Interviewer: Which surface of the target does this nanobody cover?

Designer: A patch of hydrophobic helix residues and neighbouring loops on the phosphatase tensin-type domain of bovine auxilin. None of these binders has been made or tested, so structures and outcomes alike are predictions.

Interviewer: The target sequence is: SVTSYTKGDLDFTYVTSRIIVMSFPLDSVDIGFRNQVDDIRSFLDSRHLDHYTVYNLSPKSYRTAKFHSRVSECSWPIRQAPSLHNLFAVCRNMYNWLLQNPKNVCVVHCLDGRAASSILVGAMFIFCNLYSTPGPAVRLLYAKRPGIGLSPSHRRYLGYMCDLLADK

The starting nanobody is: QVQLVESGGGLVQPGGSLRLSCVASGFSFSDYRVSFMGWFRQAPGKEREGLSRIGLGSSGGTSYSDSVKGRFTISRDNAKNTVYLQMNSLKPEDTAVYYCARLHLLVIDDDDLIYWGQGTQVTVSS

The predicted pose of the binder on its target:
């Protein structure tokens, strides 16, 4: 597997073999960070050509042609948790993508690659019944991305999702 | 607890056929939202090789490795909680221990998140 890169301008981790989390891909014209988007694309194309979809949880956009227009713009507000409805919708989109082909992977990012991405990936673990409670899901996330710093409110949010899936 | 028990292995001549079965207990195919059942094999001194997968969700989609496509067919019977591998046109290169596995949608290559059966020996020899 690919080792994670923990510098704030490039942070790319396989949380599972099919779910990748990264920090925001920089696509700043004529700044020294343009190569980071191109480096990520080159890596994804080398390993997962035609089999990745990027989920942009941030309100910031970039040119999606860099990822062959396979970018889902989720546009979650900064400093707000998404509604449970929106969280389920993104989870269902990811689920459907993964179901289409066993080679398919999901690439998730927000602005810092920490809180919002971790909430989505934790929710995905629960949505897909990899784990039935937040504890094990959070433990896997911390094992793969040390320092994600999920707050008590983030953990409660995952608990709400568990309750909905269990019919209370 | 999840248990997977393979059967149907044995000795067969080249060109012959075998049908492997894998009975699952500890979960129901119809209740498990996003999992696959898969067949793998491991020849002595070789790494474990994935052969075929079948989805347990409503779509039930199948996939096959290039090494067995056209010769092997995966199927399932939800009422019996059983997955099958029909193996035709067997070759000496197919000699291996065959394993049934329950795979999760989010995990394909991470062995500590996959549930494995005990294996059944298939030997193709004249």
């Amino acid at each position: 597997s690919v080792t994670s890169y923990t510098k704030g301008d490039l942070d790319f981790t396989y949380v599972t073999s099919r779910i990748i989390v990264m920090s925001f891909p920089l696509d700043s014209v004529d700044i020294g960070f343009r190569n980071q988007v191109d480096d990520i694309r080159s890596f994804l194309d080398s390993r997962h050509l035609d089999h990745y979809t990027v989920y942009n949880l941030s309100p910031k956009s970039y040119r999606t042609a860099k990822f062959h227009s396979r970018v889902s713009e989720c546009s979650w507000p900064i400093r707000q948790a998404p509604s449970l409805h929106n969280l389920f919708a993104v989870c269902r989109n990811m689920y459907n993508w993964l179901l289409q082909n066993p080679k398919n992977v999901c690439v998730v990012h927000c602005l810092d690659g920490r809180a919002a991405s971790s909430i989505l990936v934790g929710a995905m673990f629960i949505f897909c019944n990899l784990y039935s409670t937040p504890g094990p899901a959070v433990r896997l996330l911390y094992a793969k991305r040390p320092g994600i710093g999920l707050s008590p409110s983030h953990r409660r949010y995952l608990g709400y999702m568990c309750d909905l899936l269990a019919d209370k | 607890q999840v248990q997977l028990v393979e059967s149907g292995g044995g000795l067969v001549q080249p060109g012959g056929s075998l049908r492997l079965s894998c009975v699952a207990s500890g979960f129901s195919f119809s209740d498990y939202r996003v999992s696959f059942m898969g067949w793998f094999r491991q020849a002595p001194g070789k790494e474990r090789e994935g052969l075929s997968r079948i989805g347990l969700g409503s779509s039930g989609g199948t996939s096959y490795s290039d090494s067995v496509k056209g010769r092997f067919t995966i199927s399932r019977d939800n009422a019996k909680n059983t997955v099958y591998l029909q193996m035709n046109s067997l070759k000496p290169e197919d000699t291996a221990v065959y394993y049934c596995a329950r795979l999760h949608l989010l995990v394909i290559d991470d062995d500590d998140l996959i549930y494995w059966g005990q294996g059944t020996q298939v030997t193709v020899s004249s």

Numbering runs sequentially along each chain, without an antibody scheme. Each round mutates the parent, the best nanobody so far. Would F29L+I108Y disrupt binding?

Designer: No, predicted binding is about the same, so the parent stays. F29 in CDR1 has no lasting contact, while I108 in CDR3 lies against target R18 and P102 and hydrogen-bonds through its backbone to target S17. The variant's placement is too uncertain to explain the tie.

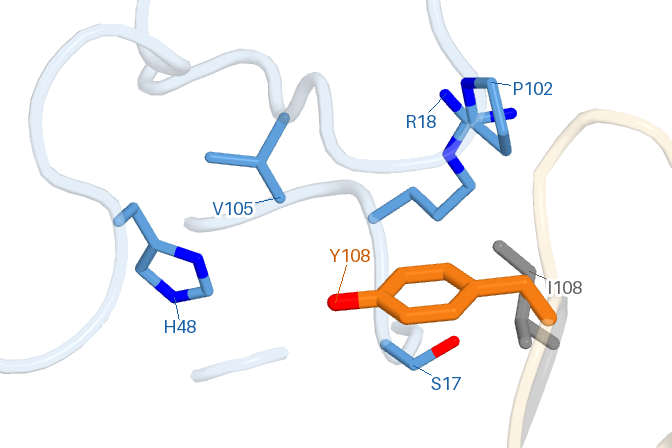
I108Y near target S17, R18 and P102, with the old side chain gray, the new one orange and target residues blue. Only one of the repeated predictions is pictured each time, with dashes for its possible hydrogen bonds; the text follows the consensus of the predictions, so the two can differ.

Interviewer: Does L106M+V107H lose affinity?

Designer: Yes, predicted affinity drops. The parent's L106 nestles among target I19, M124, F125, C128 and L130, and its V107 touches target T16. The variant has no reliable pose, perhaps because that hydrophobic fit is disturbed, though either mutation could be responsible.

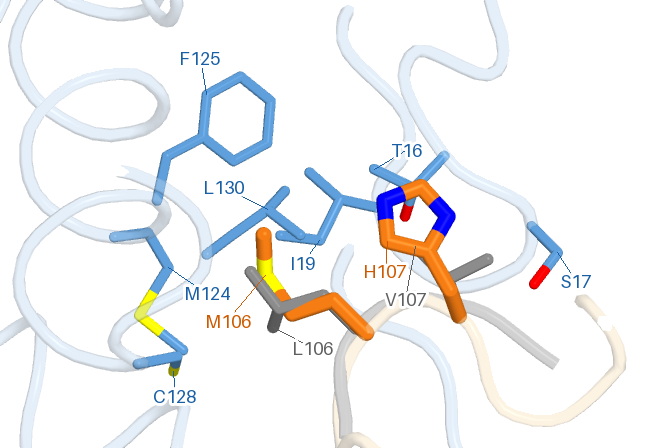
L106M+V107H with target T16, I19, M124, F125, C128 and L130.

Interviewer: Can you tell me whether I108W+D109Q damages the interface?

Designer: Binding is predicted to hold, without displacing the parent. W108 keeps the backbone bond to target S17 and contact with P102, but leaves R18. Q109 gives up only a glancing contact with target S17. A backbone bond needs no particular side chain, which may explain the tolerance.

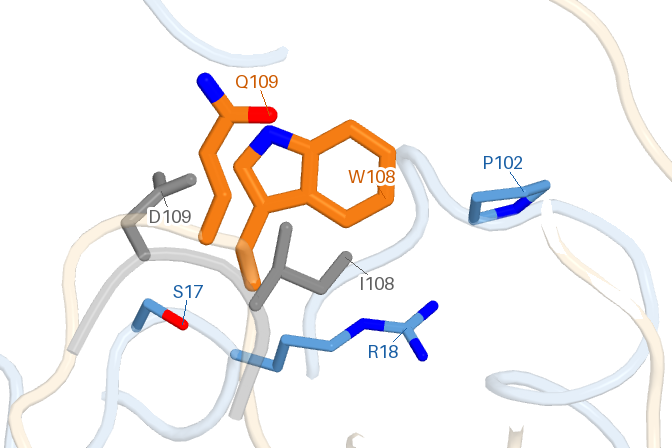
I108W+D109Q with target S17, R18 and P102.

Interviewer: Which binds more strongly, H104L+L106D or the parent?

Designer: The parent, by prediction. Its H104, in CDR3, hydrogen-bonds to the backbone of target C128 and L130, which a leucine side chain cannot do. Aspartate at 106 would also bring charge into a hydrophobic pocket. Both are plausible costs, but the variant cannot be placed reliably.

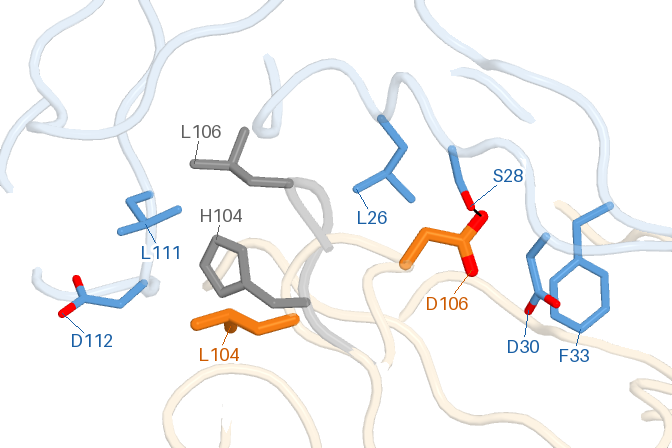
H104L+L106D, with the old binder overlaid on the new pose, near target L26, F33 and L111.

Interviewer: Would V34N+G61A disrupt binding?

Designer: No, it greatly enhances predicted binding and becomes the parent. V34 in CDR1 simply rests against target Y95 and C128. Asparagine still touches Y95 and adds hydrogen bonds to it and the C128 backbone. Binder D112 also gains a salt bridge with target K144. Position 61 in CDR2 makes no stable contact either way, so N34 is the likelier contributor, though it is not isolated.

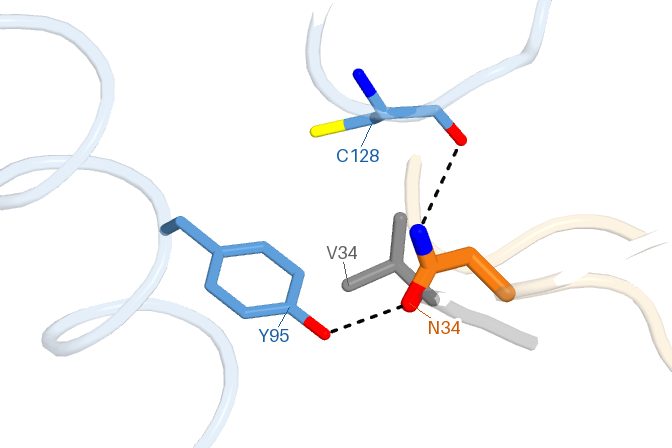
V34N with target Y95 and C128.

Interviewer: Does R33P+I108T lose affinity?

Designer: No, computed affinity is preserved, and the parent stays. Proline in CDR1 removes only faint contacts with target C128 and N129. T108 hydrogen-bonds to target S17 through both backbone and hydroxyl, where isoleucine now just grazes it. Packing lost elsewhere in CDR3 may offset that gain.

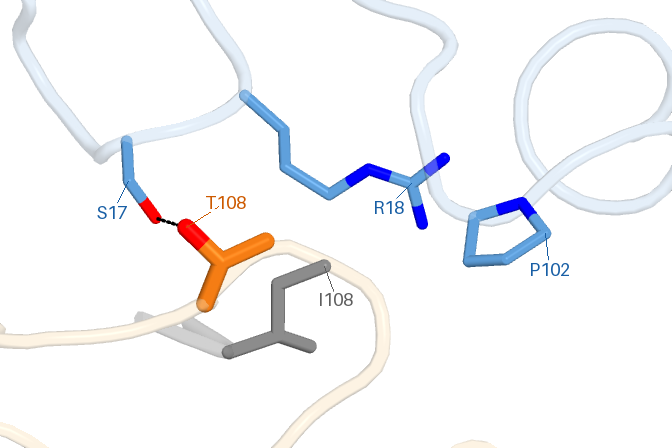
I108T with target S17, R18 and P102.

Interviewer: Does N34T+L113Y damage the interface?

Designer: No, binding is expected to hold, though neither mutation is kept. T34 loses the hydrogen bond to target Y95 but retains the one to the C128 backbone, suggesting another small polar residue can serve. In CDR3, Y113 trades target T16 and L140 for contact with L130 and a hydrogen bond to Y131.

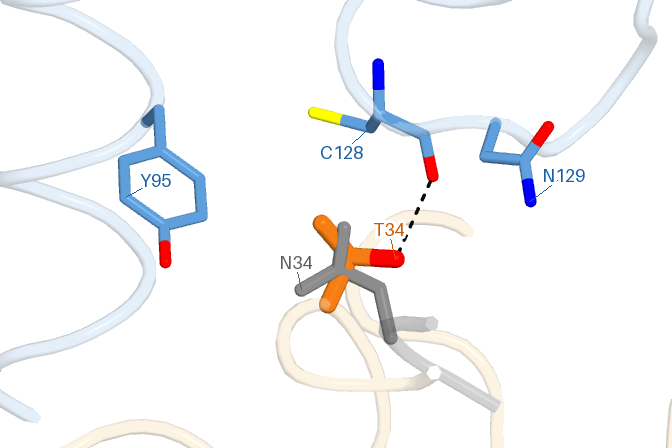
N34T with target Y95, C128 and N129.

Interviewer: How does L106E+I108Q rank against the parent?

Designer: The parent is predicted to bind far more strongly, and the variant has no dependable pose. Binder I108 only brushes target S17 and R18, so I suspect the larger cost is putting a charge where leucine meets target I19 and F125.

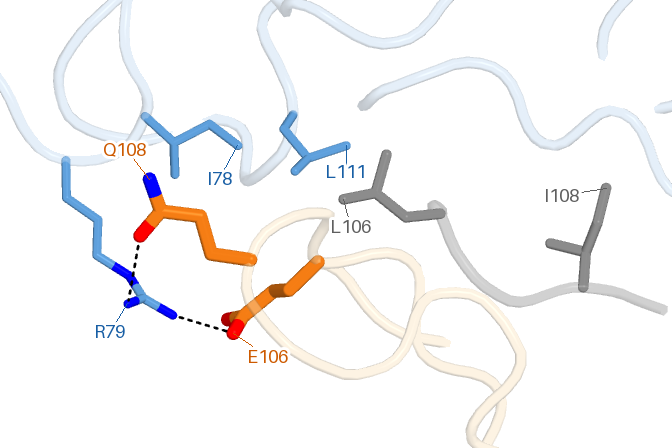
L106E+I108Q, with the old binder overlaid on the new pose, near target I78, R79 and L111.

Interviewer: Would R33P+G55I disrupt binding?

Designer: No, predicted binding improves greatly, and both mutations carry forward. G55 in CDR2 has no stable contact, whereas isoleucine reaches target L99 and P102. The nanobody shifts, bringing its F36 against target R18 and P102. P33 makes no lasting contact and appears in an earlier tie, so the new hydrophobic packing is the likelier cause.

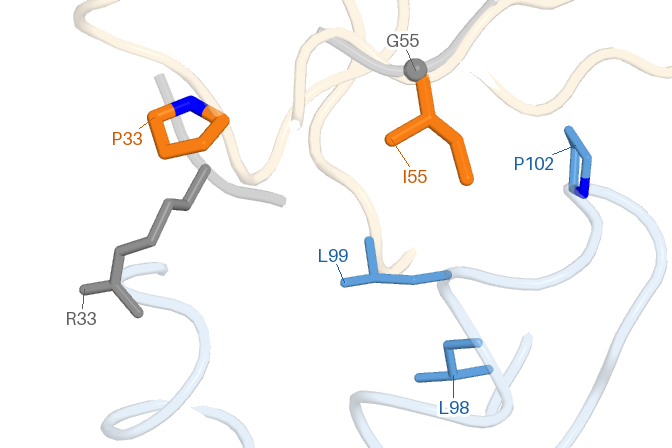
R33P+G55I, with the old binder overlaid on the new pose, near target L98, L99 and P102.

Interviewer: Does I108T+D112E lose affinity?

Designer: Yes, predicted affinity falls sharply. In the shifted parent, I108 lies against target T16 and L130. Threonine exchanges that packing for hydrogen bonds to target S17, and binder I55 loses target P102. The new pose may make I108T costlier than before, but D112E could also matter, although neither residue at 112 holds a contact.

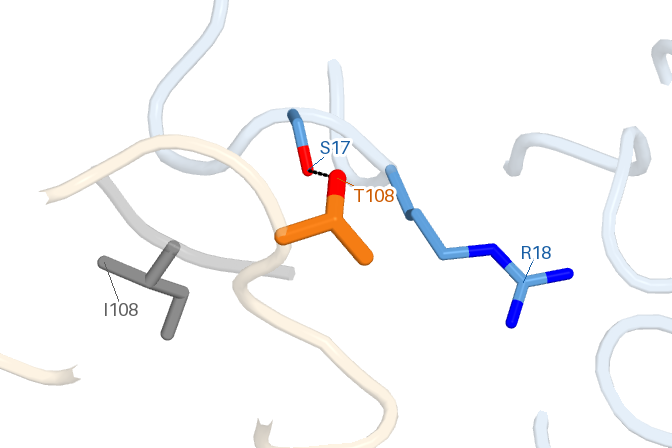
I108T, with the old binder overlaid on the new pose, near target S17 and R18.

Interviewer: Can you say whether A61T+L106W damages the interface?

Designer: Yes, modelled binding suffers badly. A61 only skims target residues 99 to 102, while L106 fits among target T16, I19, F125 and C128. Tryptophan may be too bulky there, but with paired mutations and no trustworthy pose, that remains an inference.

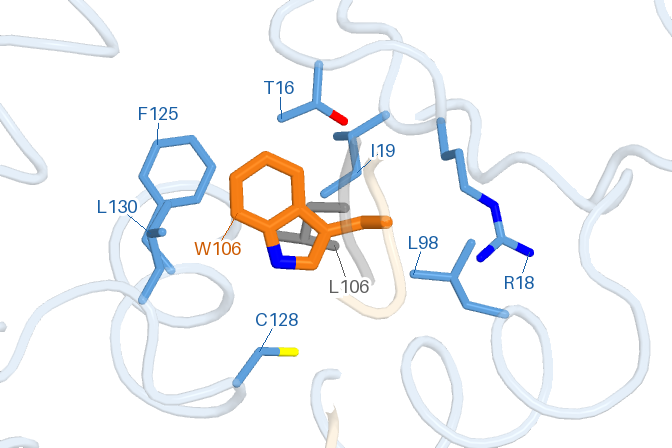
L106W with target T16, I19, F125 and C128.

Interviewer: Which is stronger, I55M+L105W or the parent?

Designer: The parent, by a wide predicted margin. Its L105 in CDR3 sits on target Y95 and L99. Tryptophan additionally reaches target L98 and C128, but the pose moves and binder N34 loses both hydrogen bonds. M55 also lacks isoleucine's packing. The larger ring may gain contacts at its neighbours' expense.

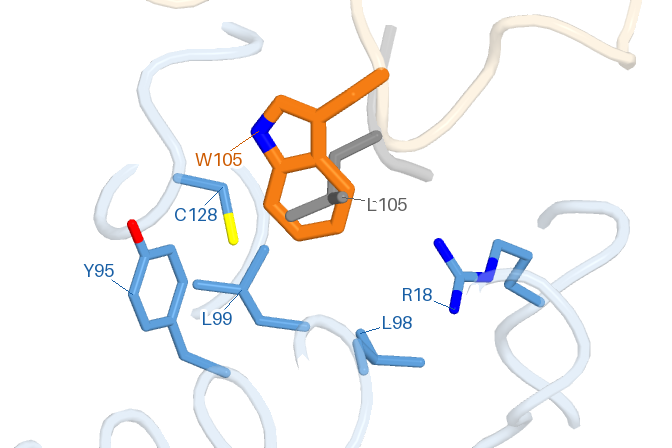
L105W with target R18, Y95, L98, L99 and C128.

Interviewer: Would V107R+L113F disrupt binding?

Designer: Yes, predicted binding weakens. R107 keeps valine's contacts with target S17 and R18 and adds a hydrogen bond to S17. F113 settles against target L130 and Y131, where leucine only grazes L130. Those gains don't explain the decline, though binder F36 losing target R18 and P102 might.

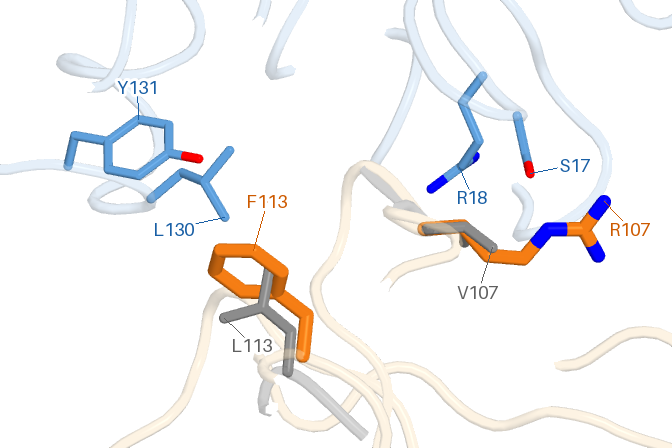
V107R+L113F with target S17, R18, L130 and Y131.

Interviewer: Does P33M+F36W lose affinity?

Designer: Yes, the computed loss is large, and the pose is uncertain. Both positions are in CDR1, where P33 has no stable contact and F36 leans on target R18 and P102. Tryptophan may crowd that spot, or removing proline may alter the loop.

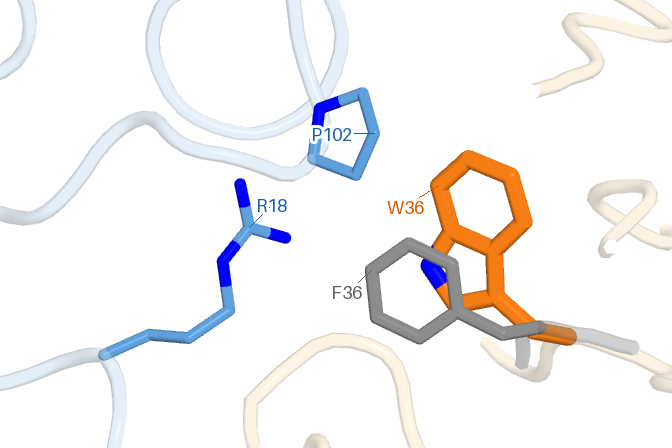
F36W with target R18 and P102.

Interviewer: Does Y32S+S58G damage the interface?

Designer: No, it is predicted to benefit binding, and both mutations are kept. Position 32 in CDR1 has no lasting contact before or after, and G58 in CDR2 gains just a light touch on target L99. Elsewhere, binder R53 gains packing with target P102, and binder L106 with target M124. The effect may be indirect, since the mutated residues' contacts don't explain it.

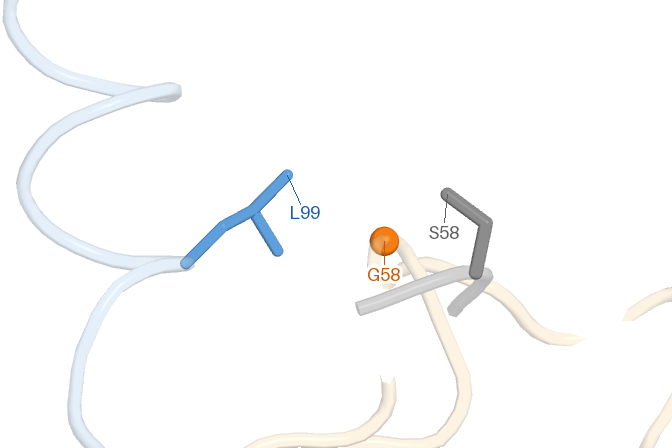
S58G with target L99.

Interviewer: Which design comes out best overall?

Designer: That one, carrying Y32S+R33P+V34N+G55I+S58G+G61A, which is predicted to bind far better than the start. Its sequence is: QVQLVESGGGLVQPGGSLRLSCVASGFSFSDSPNSFMGWFRQAPGKEREGLSRIILGGSGATSYSDSVKGRFTISRDNAKNTVYLQMNSLKPEDTAVYYCARLHLLVIDDDDLIYWGQGTQVTVSS

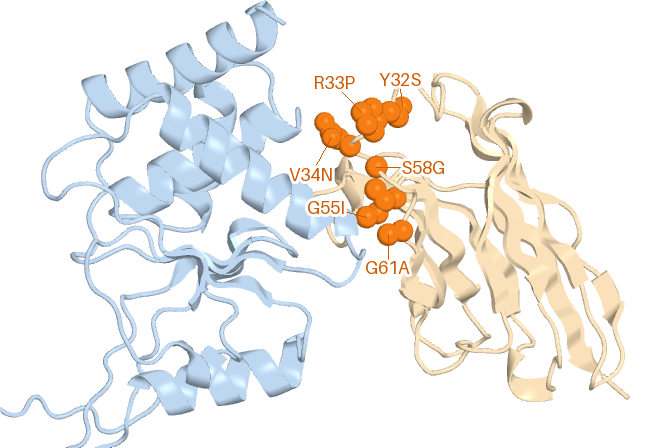
The final complex, with the target pale blue, the binder pale orange and side chains that differ from the start as orange spheres.

Interviewer: What does this target want from a binder?

Designer: The predictions favor a CDR3 whose backbone hydrogen-bonds along target T16, S17 and R18. That loop places leucine 106 among target I19, M124, F125 and C128, leucine 105 on target Y95 and L99, and histidine 104 at the target's C128 backbone. Around it, they favor a small hydrogen-bonding residue at binder position 34, isoleucine at 55 against target L99 and P102, and phenylalanine at 36 against target R18 and P102. In the final pose, they also favor keeping binder V107 and I108.

They argue against charge or methionine at 106, and against tryptophan at 36, 105 or 106, though each warning comes from paired mutations. Moderately sized hydrophobic side chains that preserve the surrounding hydrogen bonds appear to suit this surface best.